Mutating an antibody Fv against a viral OTU domain

The starting design is an antibody Fv with no reliably predicted position on its target, the OTU domain of putative ubiquitin thioesterase 232R from Invertebrate iridescent virus 6.

Target sequence: FRMINVPLDGNCMFSVIGRAFNTSSSVIRQHTVDYLRRCKGSFDHIPANIDDPTINWNDYIDRLEEDACWGDNTALFAASLALNFQAHILQVAGGDEGSWIRFGVNETNMGRIVNMGYLDNFHYIALEPF

Starting design: VH: QVQLQESGPGLVKPSETLSLTCTVSGFSVSTSSWHWVRQAPGKGLEWLGVITLGEVTVYNTPFTSRLTISVDTSKNQFSLKLSSVTAADTAVYYCARKYRFGFDHWGQGTLVTVSS VL: EIVLTQSPDFQSVTPKEKVTITCRASQSVRKFLHWYQQKPDQSPKLLIKHASILESGIPSRFSGSGSGTDFTLTINSLEAEDAATYYCQQDYGFLSTFGQGTKLEIK

In silico complex, binder last:
């Protein structure tokens, strides 16, 4: 794979997905948010990446809809369901060599795989074949 | 309110598949985050993986080739299958729920011994 | 992989003393660190969630503090029933991990 950096601006997760779908980070973000709004009760546990323990579901979604709001693990799970892809993530932190994490809806007939680098647990980059 | 109960064989032969089921009551298995954790005798807790949103799974790195976690919504259950087991897989296996932060509900645990 | 290292591994303590257990993460987990108590032949029990929030039904002698990489569980006046093994756990990363455990025994 080759590594394609994206701006470190709070949109990086959505930008990486956007490259795979040939669209903007804002389009990916809106698809994700729209999906989350339809999933009443399906996300009654709020993701670990939100420090405010008092945030409710609607407040979380409203914040995530804002430009430059950082995507989290829940947003990535939701994007994978909304856009029907499997994420293959090369996670690299500190001095580690890196490890692959695979998650998302298993293929029945889609086969779309989004390869991502996840650096130091905060920045996403695109991984693309040569 | 929410209760979890592991079930399955207590003895599994080497190279076979370990299969466990967690029965959930008081809450829908289609929501929340459902985890498997194990503890080898005299050892600490080891996180195995999660199924969330009824179908999205994440597995701990050592188990990605051997572990499958799945949901049966009609029975309100989630399950673990661990293939190609060895004696190193002998442990107490727990199912657990995560709601917001941490594992707030645990099953009682079931010992699985891998032995000929 | 986020490694959690607890200190000490073992502590023998007298009732009514203050006990402090530490958990150090190999990289920041912000506040996504939780503490569990496990007594012999029992399931773990959640004590402290999100670094410092006391779980419902847990005695107020238990408290937690910290963020980032350094976390502390405190038992302000140890009771005999607090003899157990204590684990920290992070769920900030995609892969959750536990500390190796701290065993408390009563003198």
């Amino acid at each position: 794979f080759r590594m394609i950096n994206v701006p470190l601006d709070g949109n990086c997760m959505f930008s990486v997905i956007g490259r795979a779908f040939n669209t903007s980070s804002s389009v990916i973000r809106q698809h994700t948010v729209d999906y989350l709004r339809r999933c009443k009760g399906s996300f009654d546990h709020i993701p670990a990446n939100i420090d405010d323990p008092t945030i409710n579901w609607n407040d979380y979604i409203d914040r995530l809809e804002e430009d430059a709001c950082w995507g989290d693990n829940t947003a990535l799970f939701a994007a994978s369901l909304a856009l029907n892809f499997q994420a293959h993530i090369l996670q690299v932190a500190g001095g580690d060599e890196g490890s692959w994490i695979r998650f998302g809806v298993n293929e029945t007939n889609m086969g779309r795989i989004v390869n991502m680098g996840y650096l130091d647990n905060f920045h996403y980059i695109a991984l693309e074949p040569f | 309110q929410v209760q979890l109960q592991e079930s399955g064989p207590g003895l599994v032969k080497p190279s076979e598949t370990l299969s466990l089921t967690c029965t959930v009551s008081g809450f829908s298995v289609s929501t929340s985050s459902w985890h498997w954790v194990r503890q080898a005798p005299g050892k600490g807790l080891e996180w195995l993986g999660v199924i969330t949103l009824g179908e999205v799974t994440v597995y701990n790195t050592p188990f990605t080739s051997r572990l499958t976690i799945s949901v049966d919504t009609s029975k309100n259950q989630f399950s673990l299958k661990l293939s190609s087991v060895t004696a190193a897989d002998t442990a107490v296996y727990y199912c657990a729920r995560k709601y917001r932060f941490g594992f707030d509900h645990w099953g009682q645990g079931t010992l699985v011994t891998v032995s000929s | 992989e986020i490694v959690l290292t607890q200190s000490p591994d073992f502590q023998s303590v007298t009732p009514k003393e203050k006990v402090t257990i530490t958990c150090r993460a190999s990289q920041s987990v912000r506040k996504f660190l939780h503490w569990y108590q496990q007594k012999p032949d029992q399931s773990p029990k959640l004590l402290i969630k999100h670094a410092s929030i006391l779980e419902s039904g847990i005695p107020s002698r238990f408290s937690g503090s910290g963020s980032g990489t350094d976390f502390t569980l405190t038992i302000n006046s140890l009771e005999a029933e607090d003899a157990a093994t204590y684990y920290c756990q992070q769920d900030y990363g995609f892969l959750s991990t536990f500390g190796q455990g701290t065993k408390l025994e009563i003198k």

All structures and binding changes here are computed predictions, not laboratory observations. Binder residues are labelled heavy or light and numbered sequentially along each chain, not by an antibody scheme. Each trial mutates the best design so far, the incumbent, and is compared with it.

Trial 1. Heavy Leu53→Trp enlarges a CDR-H2 residue whose contacts are unknown. True or false: the variant binds less well than the incumbent? Result: False; predicted binding is about the same. The large indole does not settle the binder on the target, and leucine stays.

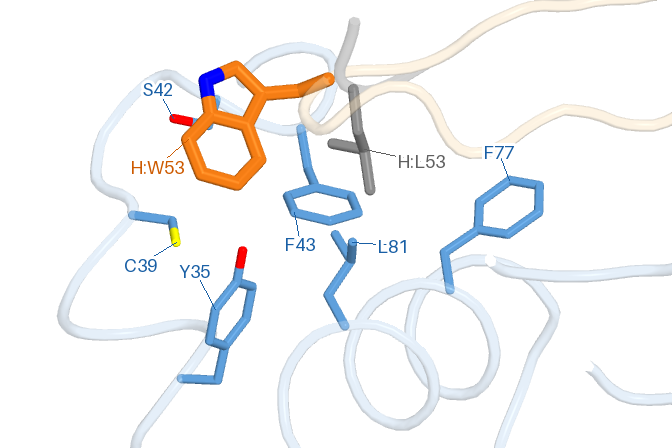
Heavy Leu53→Trp, with the old side chain gray, the new one orange and target residues, including Phe43, Phe77 and Leu81, blue. Throughout, dashed lines are the polar contacts of just the one model drawn; only those that persist from model to model count as bonds in the text.

Trial 2. Heavy Ser32→Asn + heavy Leu53→Tyr puts an amide in CDR-H1 and a phenol in CDR-H2, at positions without established partners. Is it worth making? Result: Probably not; binding is predicted to fall. The binder's placement remains uncertain, so contacts cannot explain the loss. Both mutations are dropped.

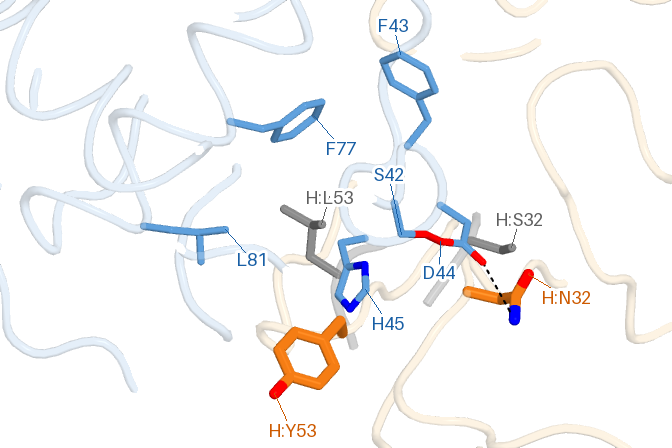
Heavy Ser32→Asn + heavy Leu53→Tyr, shown with target Ser42, Asp44, His45 and Phe77.

Trial 3. Heavy Thr52→Phe + heavy Thr57→Glu replaces two CDR-H2 threonines, also without defined contacts, with a ring and an acid. How does this variant compare with the incumbent? Result: It is predicted to bind more weakly. No dependable interface emerges to show why, and both threonines remain.

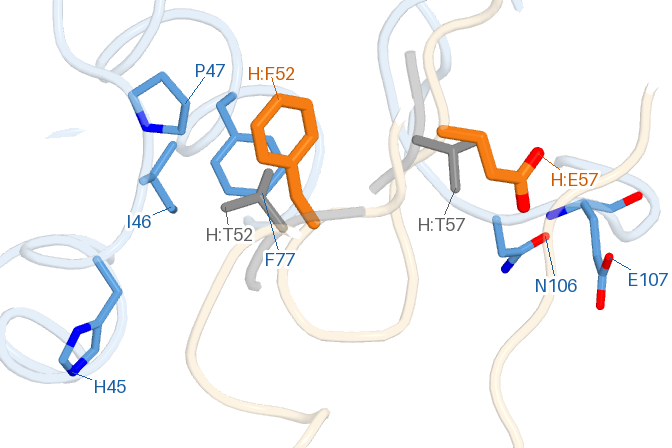
Heavy Thr52→Phe + heavy Thr57→Glu, shown with target His45, Pro47, Phe77 and Asn106.

Trial 4. Heavy Thr52→Arg + heavy Glu55→Gln makes the still unplaced CDR-H2 more positive. Does it improve complementarity with the target? Result: No, modelled binding worsens. With the docking still unresolved, neither mutation can be singled out, and neither is kept.

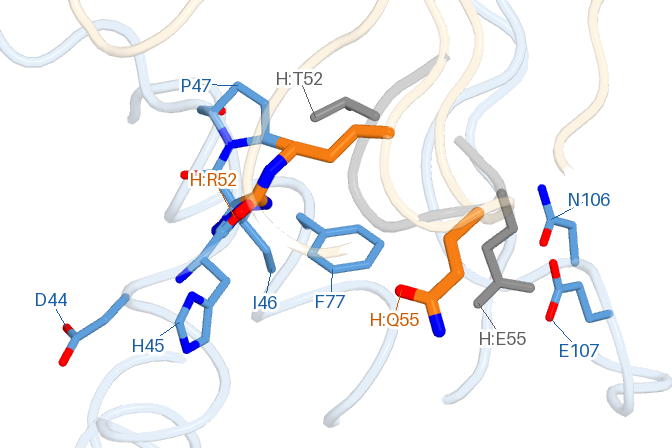
Heavy Thr52→Arg + heavy Glu55→Gln, with the old binder laid onto the new pose beside target Asp44, His45, Phe77 and Asn106.

Trial 5. Heavy Thr31→Lys + heavy Val56→Ala adds a charge to CDR-H1 and trims CDR-H2, again at positions without known partners. Would it hurt binding? Result: No, a large gain is predicted, and this becomes the incumbent. The binder now takes a defined position, with heavy Ala56 against target Phe77, Leu81 and Gly104, while heavy Lys31 only grazes target Ser42. A small methyl group may let the loop approach this hydrophobic patch, although the two mutations are not tested separately.

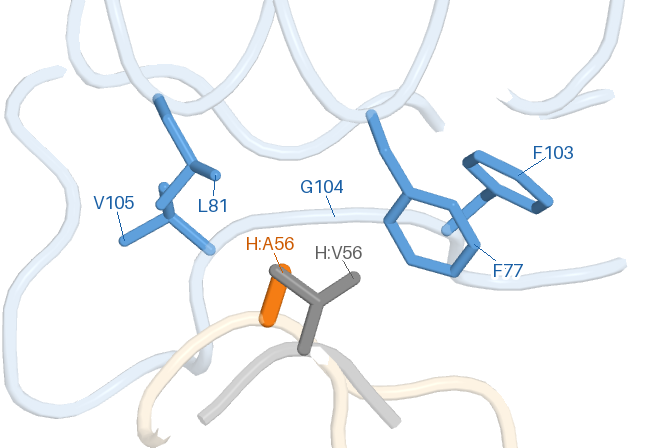
Heavy Val56→Ala, shown with target Phe77, Leu81 and Gly104.

Trial 6. Consider heavy Glu55→Gln + light Lys31→Tyr. The glutamate rests on target Leu81 and hydrogen-bonds through its backbone to target Asn106; the lysine, in CDR-L1, brushes target Asp51. True or false: binding weakens? Result: True, and the predicted loss is large, so the pair is discarded. The binder no longer has a clear placement. Losing a positive charge near target Asp51 may contribute, but either mutation could be responsible.

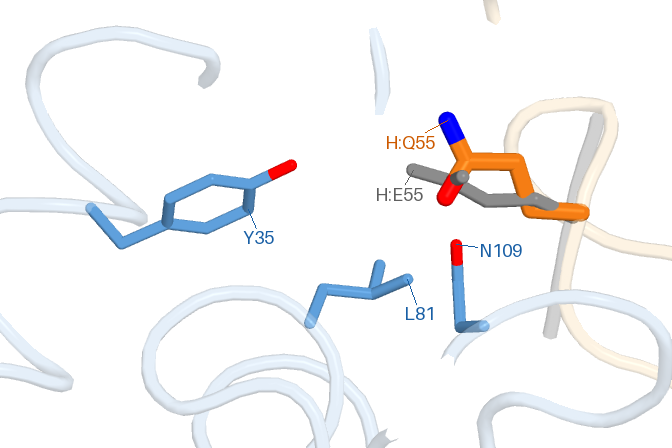
Heavy Glu55→Gln, shown with target Tyr35, Leu81 and Asn109.

Trial 7. Heavy Glu55→Val + light Arg30→Lys changes that same glutamate and a CDR-L1 arginine that forms a salt bridge with target Asp51. Is it worthwhile? Result: Probably; a slight gain is predicted, and both mutations carry forward. Heavy Val55 makes backbone hydrogen bonds with target Asn106 and touches target Asn109, while light Lys30 has no steady partner. Elsewhere, light Phe94 trades target Tyr124 for Leu76. Valine favors extended backbones, which might help the pairing with target Asn106.

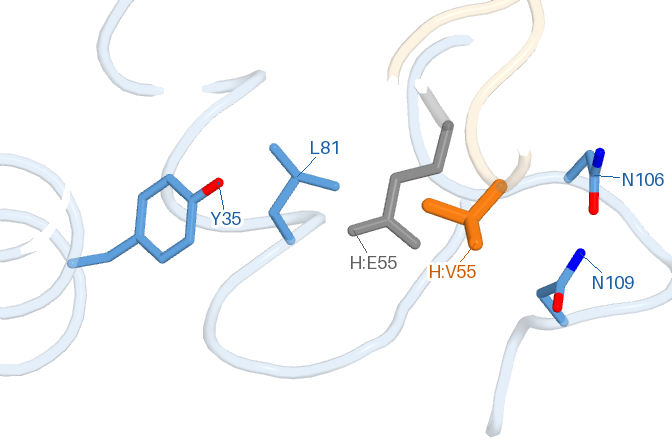
Heavy Glu55→Val, shown with target Leu81, Asn106 and Asn109.

Trial 8. Take heavy Thr52→Phe + light Tyr92→Arg. The threonine lies against target His45 and Phe77; the CDR-L3 tyrosine touches target Asn49 and hydrogen-bonds through its backbone to target Asn73. How does the variant bind relative to the incumbent? Result: More weakly, by prediction, so it is set aside. Heavy Phe52 meets target Pro47 and Phe77 but leaves His45, and light Arg92 retains only the backbone bond. Either lost contact could matter.

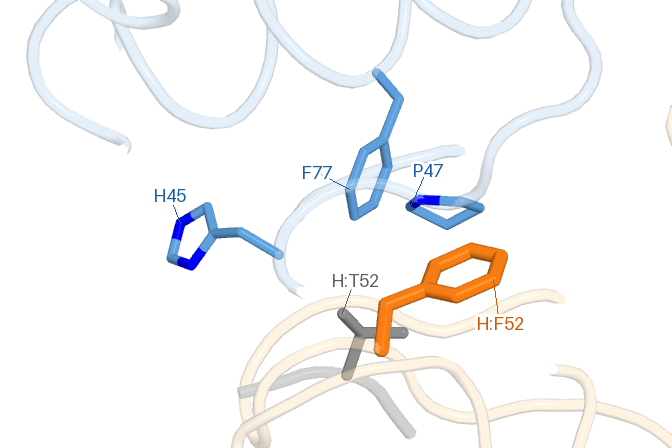
Heavy Thr52→Phe, shown with target His45, Pro47 and Phe77.

Trial 9. Heavy Phe101→Tyr + light Phe32→Val alters a CDR-H3 ring resting on target Pro53 and a CDR-L1 ring lying along target Ala48, Asn49 and Ile50. Does the fit improve? Result: Yes, computed binding improves, making this the incumbent. Heavy Tyr101 still meets target Pro53, while light Val32 only skims target Asn49, Ile50 and Asp51. These contacts do not readily explain the gain; perhaps the smaller valine gives the target loop room.

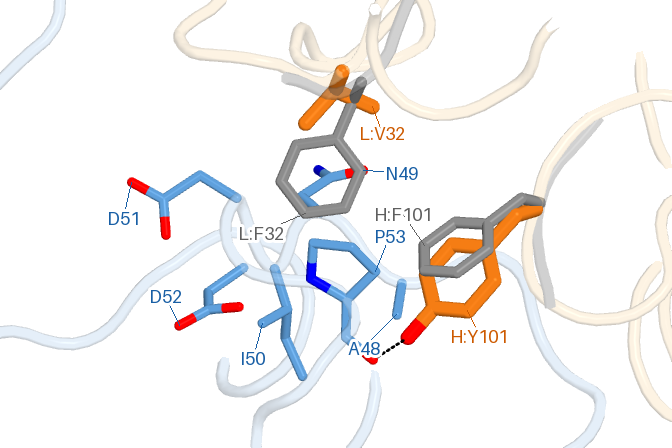
Heavy Phe101→Tyr + light Phe32→Val, shown with the target loop from Ala48 to Pro53.

Trial 10. Light Lys30→Arg restores the original residue where, in the present incumbent, lysine forms a salt bridge with target Asp51. Would it hurt binding? Result: No, little effect is expected, and lysine stays. Arginine makes the same bridge, so either positive side chain seems to serve. This hints that heavy Val55 supplies the slight gain in trial 7.

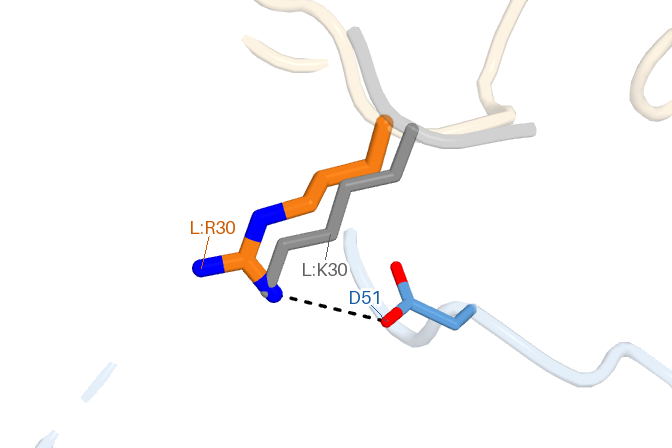
Light Lys30→Arg, shown with target Asp51.

Trial 11. Heavy Ala56→Tyr puts an aromatic ring where alanine touches target Phe77 and Gly104. True or false: the variant no longer binds as well as the incumbent? Result: True; predicted binding falls sharply, and alanine is retained. Tyrosine additionally reaches target Leu81 and Val105, but heavy Thr57 loses its backbone bond with target Gly104, and heavy Thr52 leaves target Phe77. The bulk probably displaces the loop, which fits the gain accompanying alanine in trial 5.

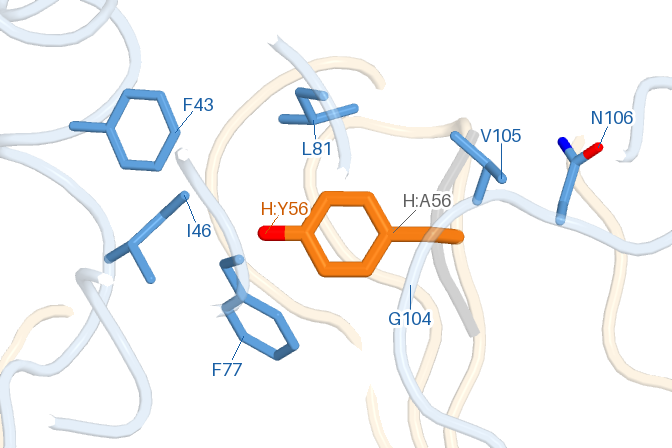
Heavy Ala56→Tyr, shown with target Phe77, Leu81, Gly104 and Val105.

Trial 12. Heavy Thr52→Asp introduces an acid where threonine now contacts target Ile46, Pro47 and Phe77. Is it worth doing? Result: Probably, yes; a gain in binding is predicted, and it joins the incumbent. Aspartate hydrogen-bonds to target His45 while staying against target Phe77, and heavy Arg100 and Tyr101 both gain contact with target Pro47. A short hydrogen-bond acceptor seems to suit the histidine. The bulkier phenylalanine and arginine appear here only in losing variants, though always with a second mutation.

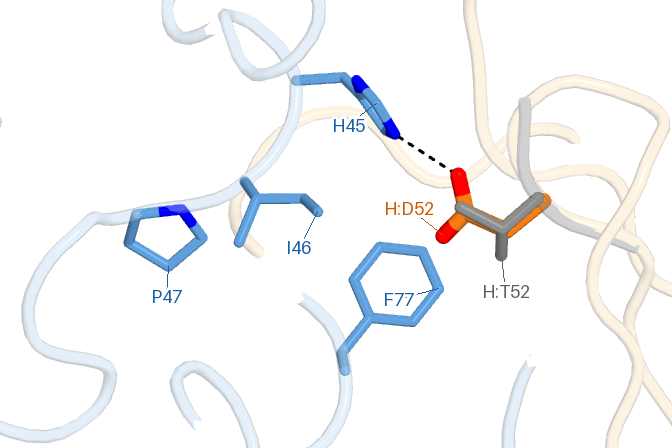
Heavy Thr52→Asp, shown with target His45, Ile46, Pro47 and Phe77.

Trial 13. Heavy Lys98→His + heavy Tyr101→Trp reworks CDR-H3. The lysine just reaches target His45; the tyrosine now lies against target Pro47, Ile50 and Pro53 and hydrogen-bonds to the backbone of target Asn49 and Ile50. Does complementarity improve? Result: No, predicted binding slips slightly, and the incumbent stands. Heavy His98 remains marginal, while heavy Trp101 loses the hydrogen bonds and the contact with target Pro53. The larger ring may fit less neatly, but its effect is not isolated.

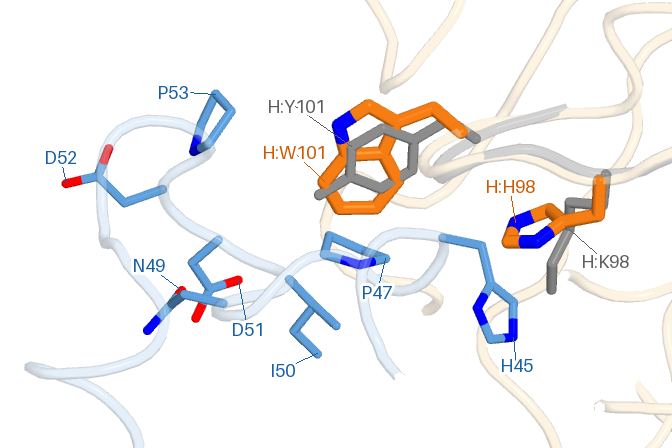
Heavy Lys98→His + heavy Tyr101→Trp, shown with target His45, Pro47, Ile50 and Pro53.

Trial 14. Heavy Val55→Gln + heavy Tyr101→Phe replaces the valine beside target Asn106 and Asn109 and removes the tyrosine's hydrogen-bonding hydroxyl. Would binding suffer? Result: Likely not; it is predicted to be about the same, and the incumbent stays. Heavy Gln55 preserves the backbone bonds and touches target Leu81, while heavy Phe101 keeps the ring contacts without the hydrogen bonds. Unless the effects cancel, the hydroxyl adds little and glutamine is tolerated. That points tentatively to the light-chain mutations as the causes in trials 6 and 9.

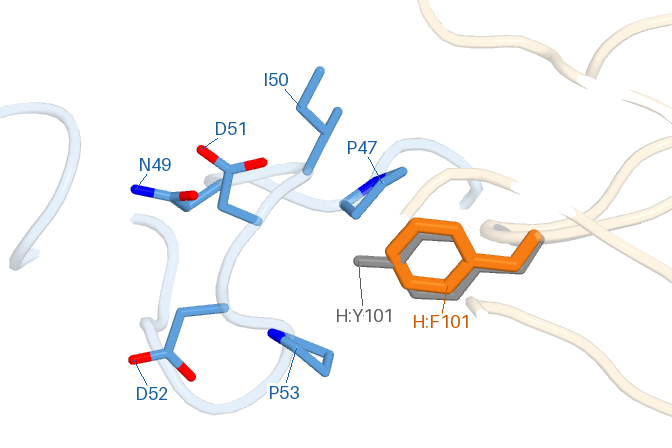
Heavy Tyr101→Phe, shown with target Pro47, Asn49, Ile50 and Pro53.

Trial 15. Consider heavy Tyr99→Ser + light His50→Phe. The CDR-H3 tyrosine leans on target Asp44 and His45; the CDR-L2 histidine hydrogen-bonds to the backbone of target Ile50 and Asp51 and touches target Pro53. How does this variant compare? Result: It is modelled to bind more weakly and is dropped. Heavy Ser99 scarcely reaches the tyrosine's partners, and light Phe50 touches target Asp51 and Pro53 without hydrogen bonding. Heavy Asp52 and Arg100 also lose their bonds to target His45, so both sites plausibly contribute.

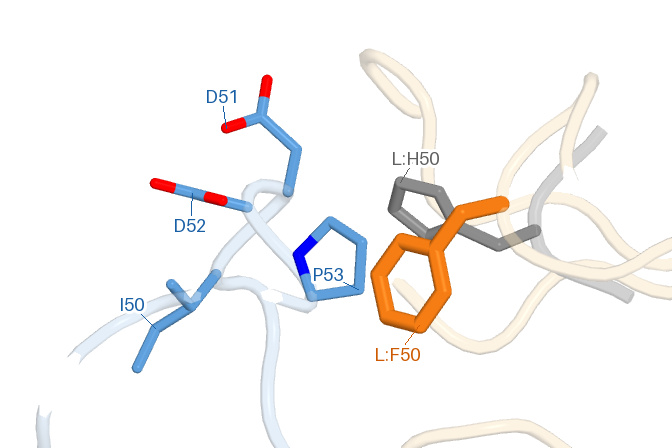
Light His50→Phe, shown with target Ile50, Asp51, Asp52 and Pro53.

Trial 16. Heavy Thr57→Tyr + light His50→Ile replaces the same histidine and a threonine that pairs backbones with target Gly104 and touches target Asn106. True or false: binding falls below the incumbent's? Result: True, it is predicted to weaken, and neither mutation is kept. Heavy Tyr57 retains its backbone bond and reaches target Phe77 and Phe103, but heavy Val55 loses its backbone pairing with target Asn106. Light Ile50 makes only glancing contact. Both nonpolar replacements of light His50 thus accompany losses, suggesting that its hydrogen bonds matter, though neither is tested alone.

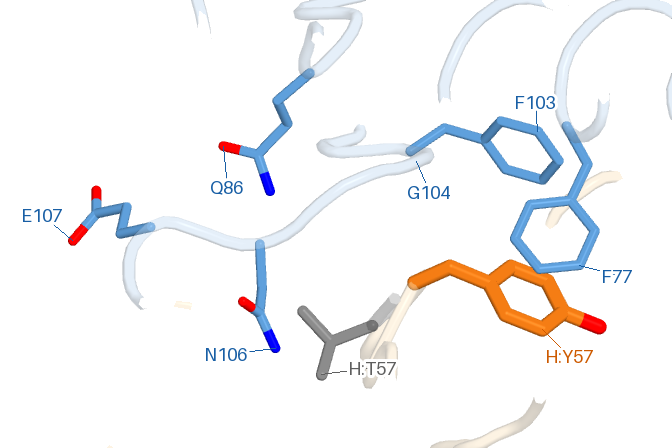
Heavy Thr57→Tyr, shown with target Phe77, Phe103, Gly104 and Asn106.

The best design overall is the one from trial 12, which has a confidently modelled interface and is predicted to bind far better than the start. It carries heavy Thr31→Lys + Thr52→Asp + Glu55→Val + Val56→Ala + Phe101→Tyr and light Arg30→Lys + Phe32→Val.

Final design: VH: QVQLQESGPGLVKPSETLSLTCTVSGFSVSKSSWHWVRQAPGKGLEWLGVIDLGVATVYNTPFTSRLTISVDTSKNQFSLKLSSVTAADTAVYYCARKYRYGFDHWGQGTLVTVSS VL: EIVLTQSPDFQSVTPKEKVTITCRASQSVKKVLHWYQQKPDQSPKLLIKHASILESGIPSRFSGSGSGTDFTLTINSLEAEDAATYYCQQDYGFLSTFGQGTKLEIK

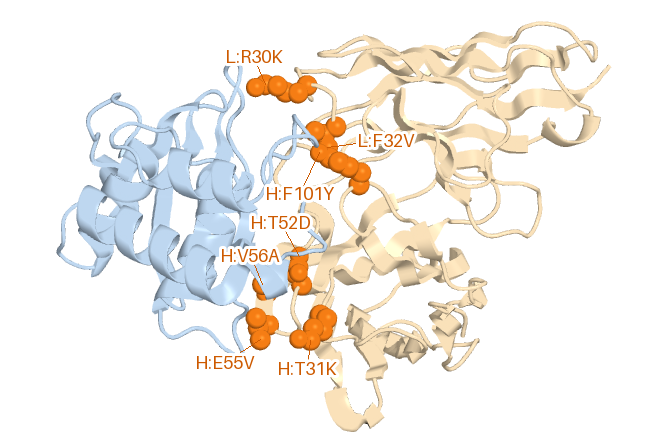
The whole final complex, with the target pale blue, the binder pale orange and side chains that differ from the start as orange spheres.

What does this target want from a binder? The predictions favor a CDR-H2 that lies close against target Phe77, with small alanine at heavy 56 and short aspartate at heavy 52 to hydrogen-bond with target His45. Heavy 55 and 57 pair their backbones with target Asn106 and Gly104; valine or apparently glutamine serves at the first, and threonine at the second.

Along the target loop from Asp44 to Pro53, the predictions favor keeping heavy Tyr99 and Arg100, tyrosine or phenylalanine at heavy 101, a hydrogen-bonding histidine at light 50 and probably a compact residue at light 32. Lysine or arginine at light 30 suits target Asp51. Light Phe94, never varied, occupies a hydrophobic patch that includes target Leu76, Ile89, Ile101 and Phe103.

The clearest thing to avoid is bulk at heavy 56, where extra contacts come with much weaker predicted binding. Paired mutations also argue, less firmly, against large side chains at heavy 52, nonpolar ones at light 50, serine at heavy 99 and tyrosine at light 31.